The binder covers a patch of strands and loops near the amino terminus of a coat protein from Leviviricetes, a class of RNA viruses that infect bacteria. The patch mixes small hydrophobic side chains and prolines with polar groups, and the binder, a 66-residue miniprotein, lays two helices across it. Every structure and binding outcome here is a prediction, with no laboratory measurement behind it.

Target sequence: MFTDPITLVGDSASTRGYALVSISDGNTVRANPLAPVNAPETMQVKHQLSSRGGVPLDRHLARLDLTKINSLSVPVVASVYLTLEVPRDAAITLAMIKDMRTQLMNFINTAGNIEKLLNNEP

Starting binder: SMSPAEKRAKLASVRDALAEYRRAAARFRRSGSPQDQKRLRFTERVIPHHERMIRQLERELAEDAS

Structure prediction before any mutation:
Amino acid sequence: MFTDPITLVGDSASTRGYALVSISDGNTVRANPLAPVNAPETMQVKHQLSSRGGVPLDRHLARLDLTKINSLSVPVVASVYLTLEVPRDAAITLAMIKDMRTQLMNFINTAGNIEKLLNNEP
Amino acid sequence: SMSPAEKRAKLASVRDALAEYRRAAARFRRSGSPQDQKRLRFTERVIPHHERMIRQLERELAEDAS
Repeated sequence: MFTDPITLVGDSASTRGYALVSISDGNTVRANPLAPVNAPETMQVKHQLSSRGGVPLDRHLARLDLTKINSLSVPVVASVYLTLEVPRDAAITLAMIKDMRTQLMNFINTAGNIEKLLNNEP
Repeated sequence: SMSPAEKRAKLASVRDALAEYRRAAARFRRSGSPQDQKRLRFTERVIPHHERMIRQLERELAEDAS
């Protein structure tokens, strides 16, 4: 199990602690206690068995949700997450998954690329 | 592995967050609200973790300087 709490450091000199709120089969939710109840800030880790084209696979989720209350008093939520879908097959190794993770994070972390994504560039 | 400059930036961020959590804990302790007493318990788990991260970063920066 990941730790209680989890501490994450962001780019904007913000660090947030996510304290464990709930545990269920293959699903944990952590929350930042600085966030008010009506505008939660959460981290979810979830695991489930699934299938694709008859092949069993494990699905893993790590997700951050940020809620803000807008000028009309309506909650709005931003989400950032990574999903892994790993076939239960020897052809897909841990090293391959780690390499794919590194490639994608290098792309996302390249200067300017998050701005291009938010500007709808394919 | 982080550079010393990256470690100093992270240390500053964790220190700022710790101060924010300490202020929040004080506020929640004064509150009579059950919701804030629940938030206090979570905050009390977050604070020691920030303190440990600060000590670890301080140790690493001292080692980097030697």

Each mutant is made from the current lead, initially the starting binder, and compared with it. Its substitutions, always in the binder, carry forward only if it takes the lead.

How do E20→Y and R45→K together alter the way the binder recognises the target? On the first helix, E20 forms a salt bridge with target R16 and rests against L34. On the second, R45 pairs with target D4 and hydrogen-bonds to the L20 backbone. Predicted recognition worsens sharply, and the mutant finds no reliable pose. Tyrosine drops a charge and lysine offers fewer hydrogen bonds than arginine, but their effects cannot be separated.

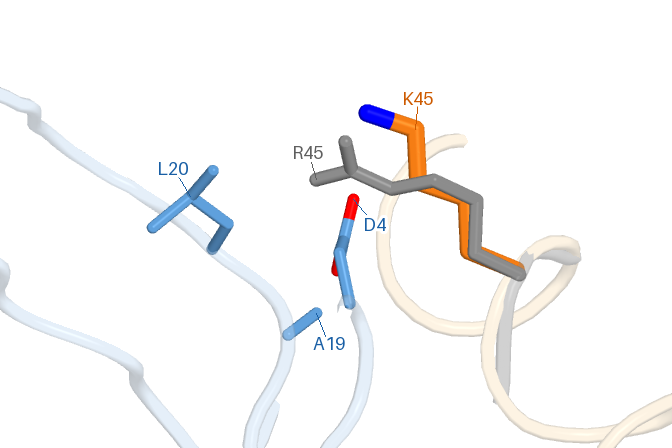
R45→K, overlaid on the lead's pose, with the old side chain in gray, the new one in orange and target D4, A19 and L20 in blue. In every panel, a dashed line is a polar contact in that particular model; the text goes by what most predictions agree on, which may be fewer bonds.

Are A17→E and Y21→K likely to make the binder stickier? On the first helix, A17 sits against target T15, while Y21 hydrogen-bonds to the target's G17 backbone and N32 and lies against P33 and L34. No, the pair is predicted to be far less sticky. Its placement is uncertain, and either new charge could be disrupting a close fit.

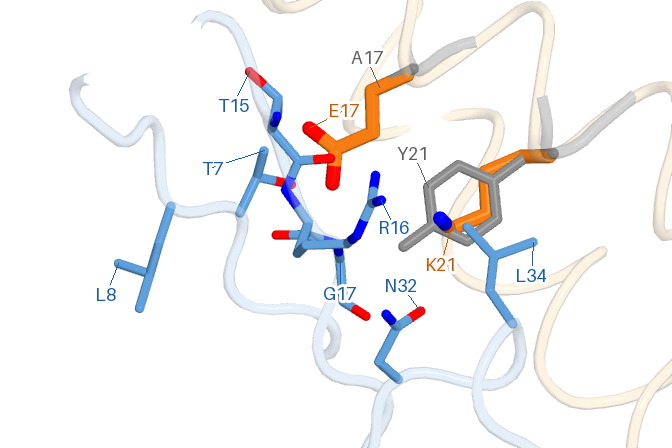
A17→E and Y21→K, overlaid on the lead's pose, near target T15, G17, N32 and L34.

How would binding shift if the binder took on E20→Q, giving up the charge that pairs with target R16? It would probably not shift. Glutamine keeps the contact with target L34 and hydrogen-bonds to S14, while nearby bonds rearrange. The salt bridge appears replaceable.

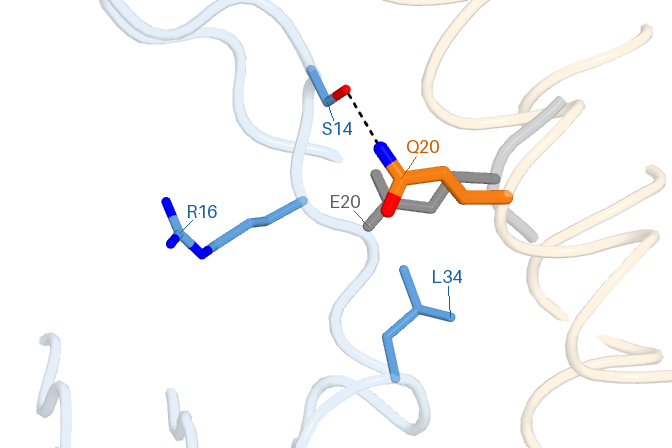
E20→Q with target S14, R16 and L34.

How do E20→R and H49→Q alter recognition? E20 touches target R16 and L34, and H49, on the second helix, lies against target P5 and T7 and hydrogen-bonds to T7. Predicted recognition improves, and this mutant becomes the current lead. R20 trades its old contacts for a bond to the target's T15 backbone. Q49 keeps histidine's contacts, touches target I6 and adds bonds to the P5 and T7 backbone. A flexible amide suits exposed backbone, though neither substitution can be credited alone.

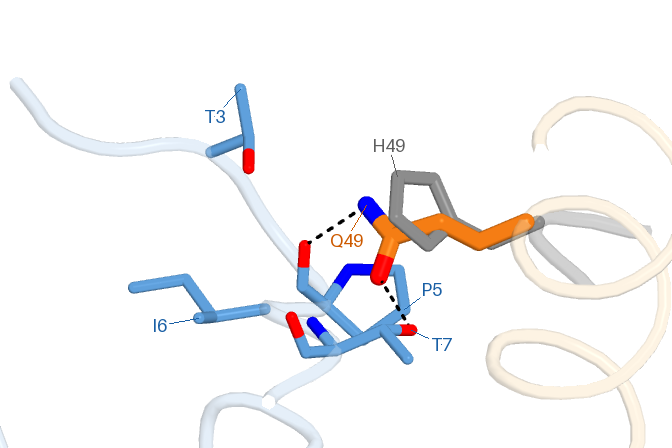
H49→Q with target P5, I6 and T7.

Is Q35→L, at a second-helix residue that only grazes target V37, likely to make the binder stickier? No, it is expected to be much less sticky. Leucine does settle against V37, so the contacts leave this loss unexplained.

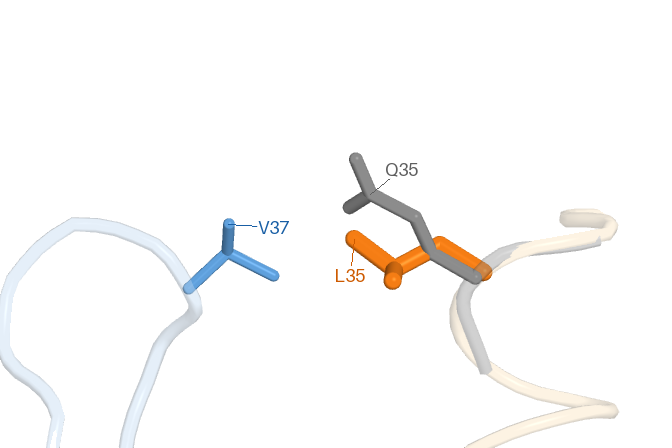
Q35→L with target V37.

How would binding shift with Y21→D, replacing the tyrosine that spans target G17, N32, P33 and L34? It would likely weaken greatly, and no dependable pose is predicted. Short, charged aspartate probably cannot supply the ring's packing or reach both hydrogen-bond partners.

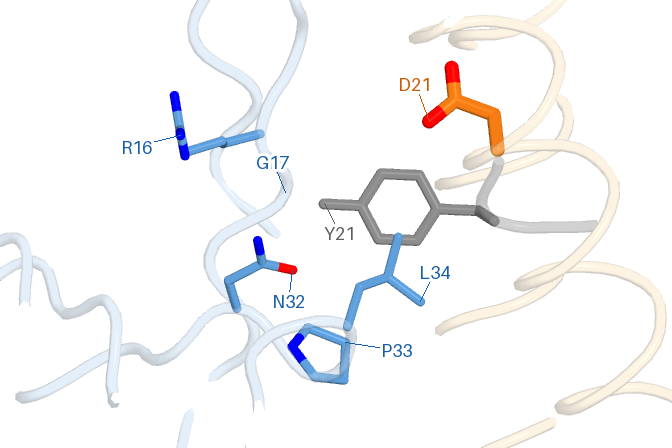
Y21→D with target G17, N32, P33 and L34.

How does H50→L, where the second helix presses on target T7 and T15, alter recognition? Predicted recognition improves, and the mutant takes the lead. Leucine only brushes those threonines, but binder A24 and F28 now meet target L34, S13 bonds to the target's S12 backbone, and V46 loses target P33. Removing the histidine ring may let the helices settle more favorably.

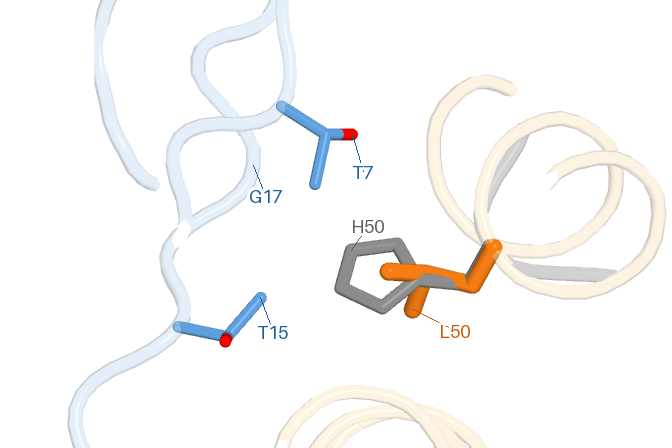
H50→L with target T7, T15 and G17.

Is Y21→E likely to make the binder stickier, given the tyrosine's bonds to target G17 and N32 and its packing on P33 and L34? No, predicted binding is far weaker, with no clear pose. Glutamate is longer than aspartate but likewise charged and without a ring, which probably suits this partly hydrophobic spot poorly.

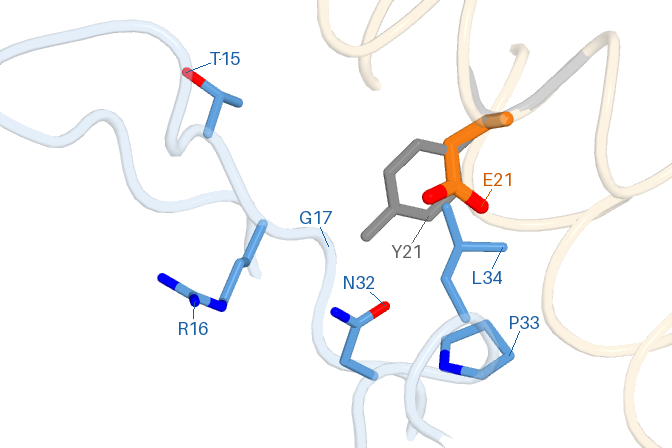
Y21→E, overlaid on the lead's pose, near target G17, N32, P33 and L34.

How would binding shift with Q49→E, at the glutamine that touches and hydrogen-bonds to target P5 and T7? It is predicted to stay about level. Glutamate keeps only the packing on P5, and binder F28 leaves target L34. The glutamine's hydrogen bonds therefore seem dispensable.

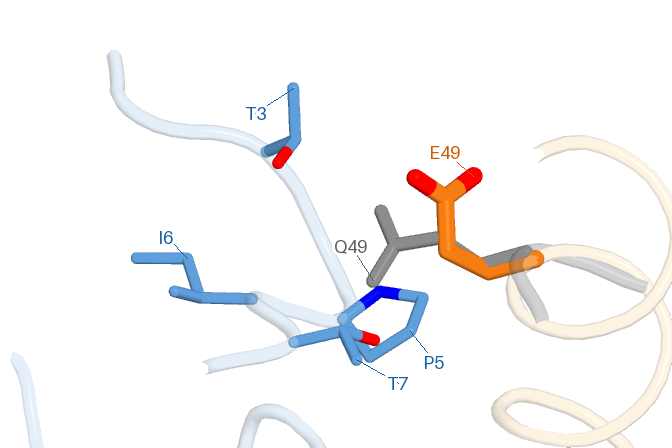
Q49→E with target P5, I6 and T7.

How do Q35→N and F42→I alter recognition? In the current lead, Q35 rests on target V37, and F42, on the second helix, covers target A19, V21 and P33. Predicted recognition worsens markedly. Asparagine scarcely reaches V37, and isoleucine loses V21. The shorter, branched isoleucine may underfill this hydrophobic patch, but either substitution could be responsible.

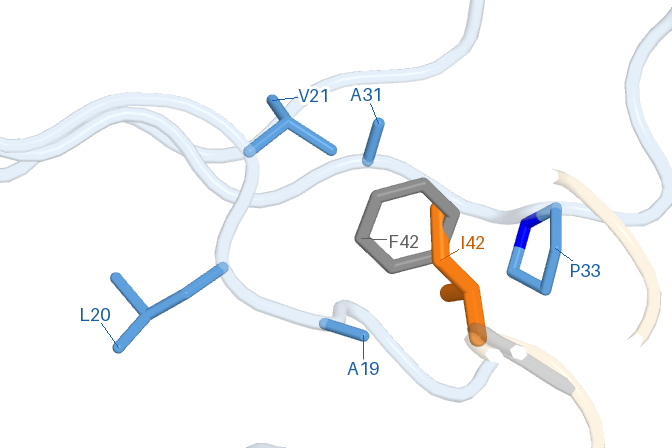
F42→I with target A19, V21 and P33.

Are Q35→R and V46→A likely to make the binder stickier? Q35 meets target V37, and V46, on the second helix, sits against target P5 and G17. No, the mutant is predicted to be far less sticky. Arginine still meets V37, but alanine only skims P5, and binder F28 loses target L34. A gap left by valine is a plausible cause, though arginine may contribute.

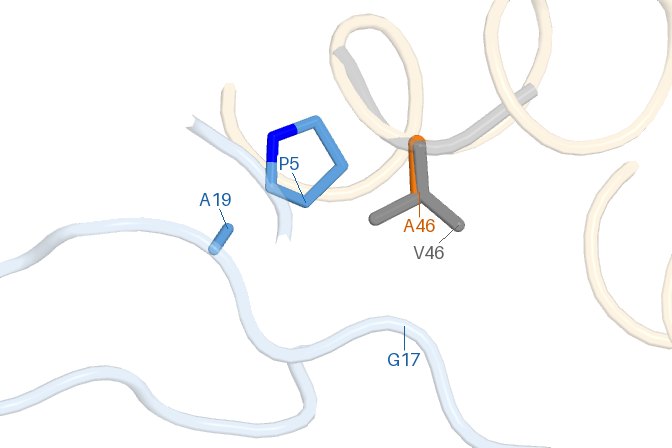
V46→A with target P5, G17 and A19.

How would binding shift with F42→M, replacing the ring over target A19, V21 and P33? It is predicted to strengthen, making this mutant the current lead. Methionine keeps all three contacts and adds target A31, although binder F28 and R39 lose their contacts with target L34. A long, flexible side chain probably follows this surface better than a rigid ring.

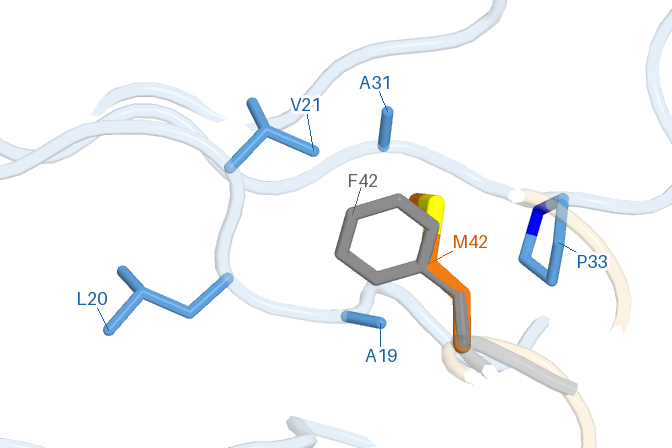
F42→M with target A19, V21, A31 and P33.

How do S13→D and D16→E, both on the first helix, alter recognition? Binder S13 hydrogen-bonds to target T15 and the S12 backbone, while D16 hardly touches target A13. Predicted recognition is essentially unchanged. D13 keeps the T15 bond and switches to the target's A13 and S14 backbone, and E16 stays peripheral. One set of loop bonds seems to stand in for another.

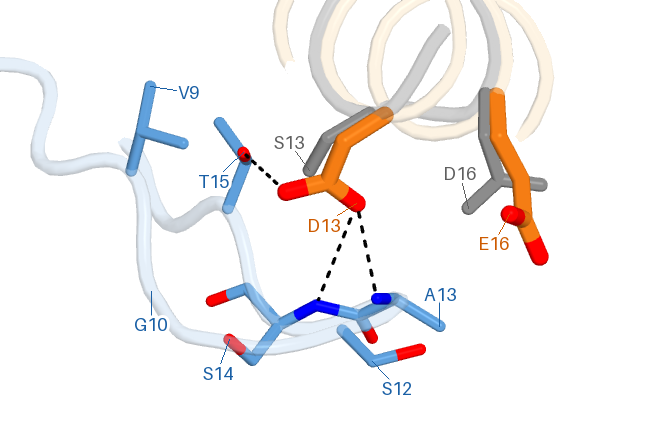
S13→D and D16→E with target S12, A13, S14 and T15.

Is A24→R, at a first-helix alanine tucked against target L34, likely to make the binder stickier? No, it is expected to be much less sticky, and its position on the target is unresolved. There is probably too little room for a long, charged side chain.

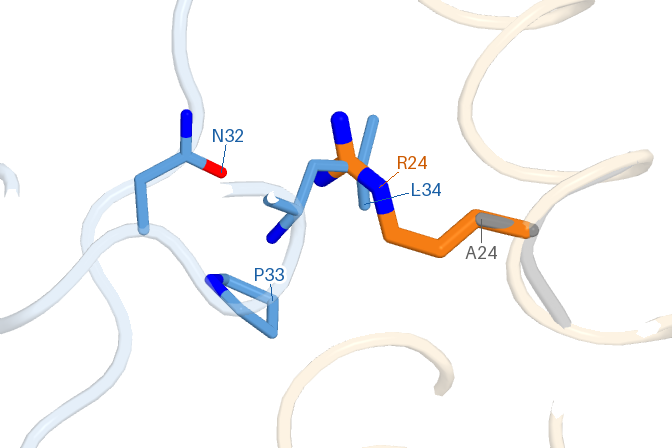
A24→R, overlaid on the lead's pose, near target N32, P33 and L34.

How would binding shift with Q35→S, shortening the side chain that rests on target V37? It would probably not shift. Serine makes only glancing contact, suggesting that packing on V37 contributes little.

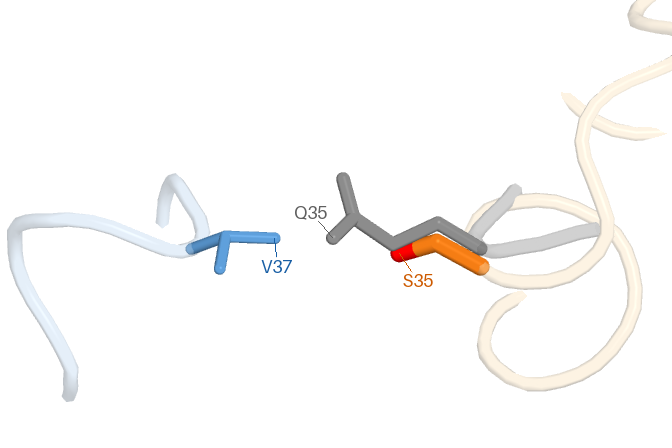
Q35→S with target V37.

How does Q49→R alter recognition, given the glutamine's packing and hydrogen bonds at target P5 and T7? Predicted recognition stays about the same. Arginine touches both residues without the bonds. With either charge tolerated, this position appears permissive.

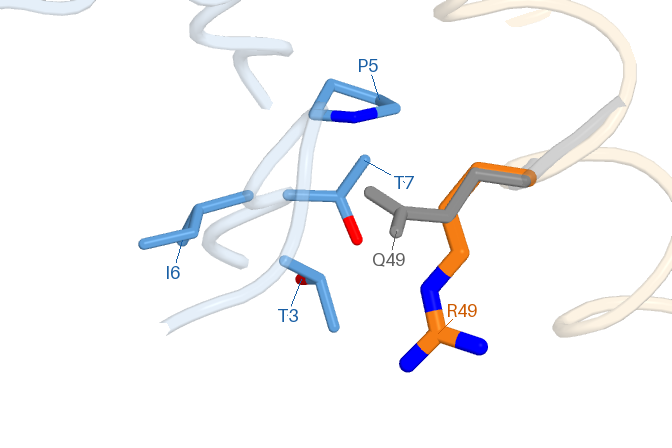
Q49→R with target P5, I6 and T7.

Is Y21→S likely to make the binder stickier, swapping the tyrosine at target G17, N32, P33 and L34 for a smaller hydroxyl-bearing residue? No, predicted binding falls steeply, with no trustworthy pose. Since serine is neutral, the losses at this position probably reflect the missing ring and reach, beyond any cost of charge.

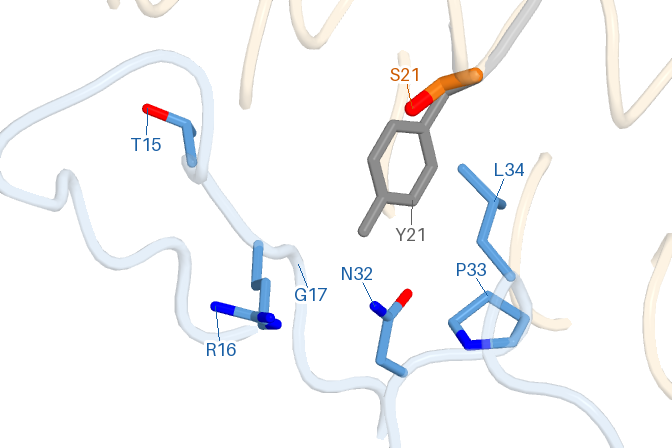
Y21→S, overlaid on the lead's pose, near target G17, N32, P33 and L34.

How would binding shift with T43→F, where the second helix lightly touches target P33 and L34? It is predicted to weaken. Phenylalanine lies against both, and binder R20 and R39 gain packing on the same loop, but R20 loses its bond to target T15 and A24 loses target L34. The added bulk may displace more useful contacts.

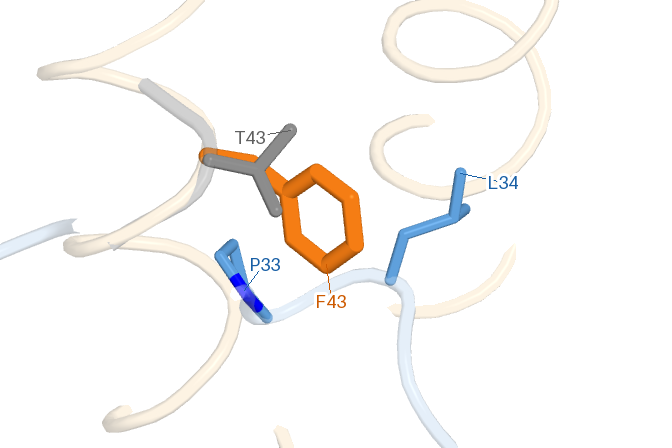
T43→F with target P33 and L34.

How does D16→G, at a binder residue that just brushes target A13, alter recognition? Predicted recognition is about the same. Glycine makes no lasting contact, consistent with a position outside the core of the interface.

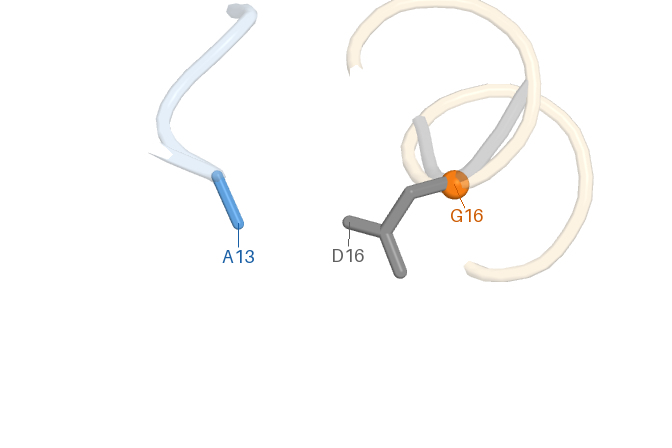
D16→G with target A13.

The best design overall carries E20→R, H49→Q, H50→L and F42→M. It is predicted to bind far better than the starting binder, with a confidently modelled interface.

Final binder: SMSPAEKRAKLASVRDALARYRRAAARFRRSGSPQDQKRLRMTERVIPQLERMIRQLERELAEDAS

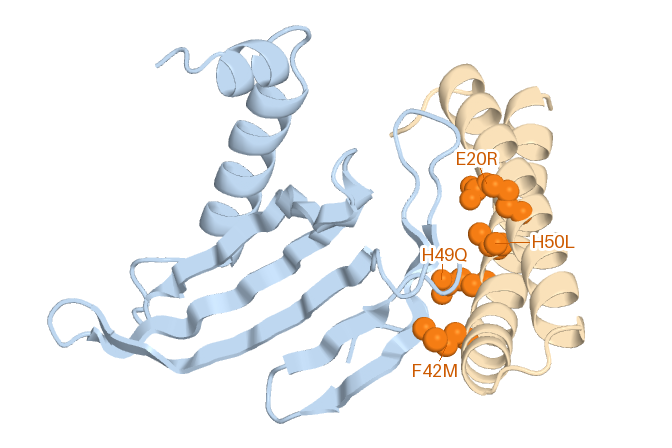
The final complex, with the target in pale blue, the binder in pale orange and the side chains that differ from the start as orange spheres.

What does this target want from a binder? The predictions favor tyrosine at binder position 21, bonding to target G17 and N32 while covering P33 and L34, with a small alanine at 24 beside it. On the second helix they favor flexible, hydrophobic methionine at 42, over target A19, V21, A31 and P33, and leucine over histidine at 50. R20 and Q49 help as a pair, though 49 also accepts glutamate or arginine. A17, R45 and V46 seem worth keeping, but were changed only alongside other residues. Positions 13 and 16 tolerate the changes tried, and 35 accepts glutamine or serine.

The predictions argue against small or acidic replacements for Y21, arginine at 24, phenylalanine at 43 and leucine at 35. Close fit around the target's P33 and L34 loop appears to matter more than simply adding hydrophobic contact.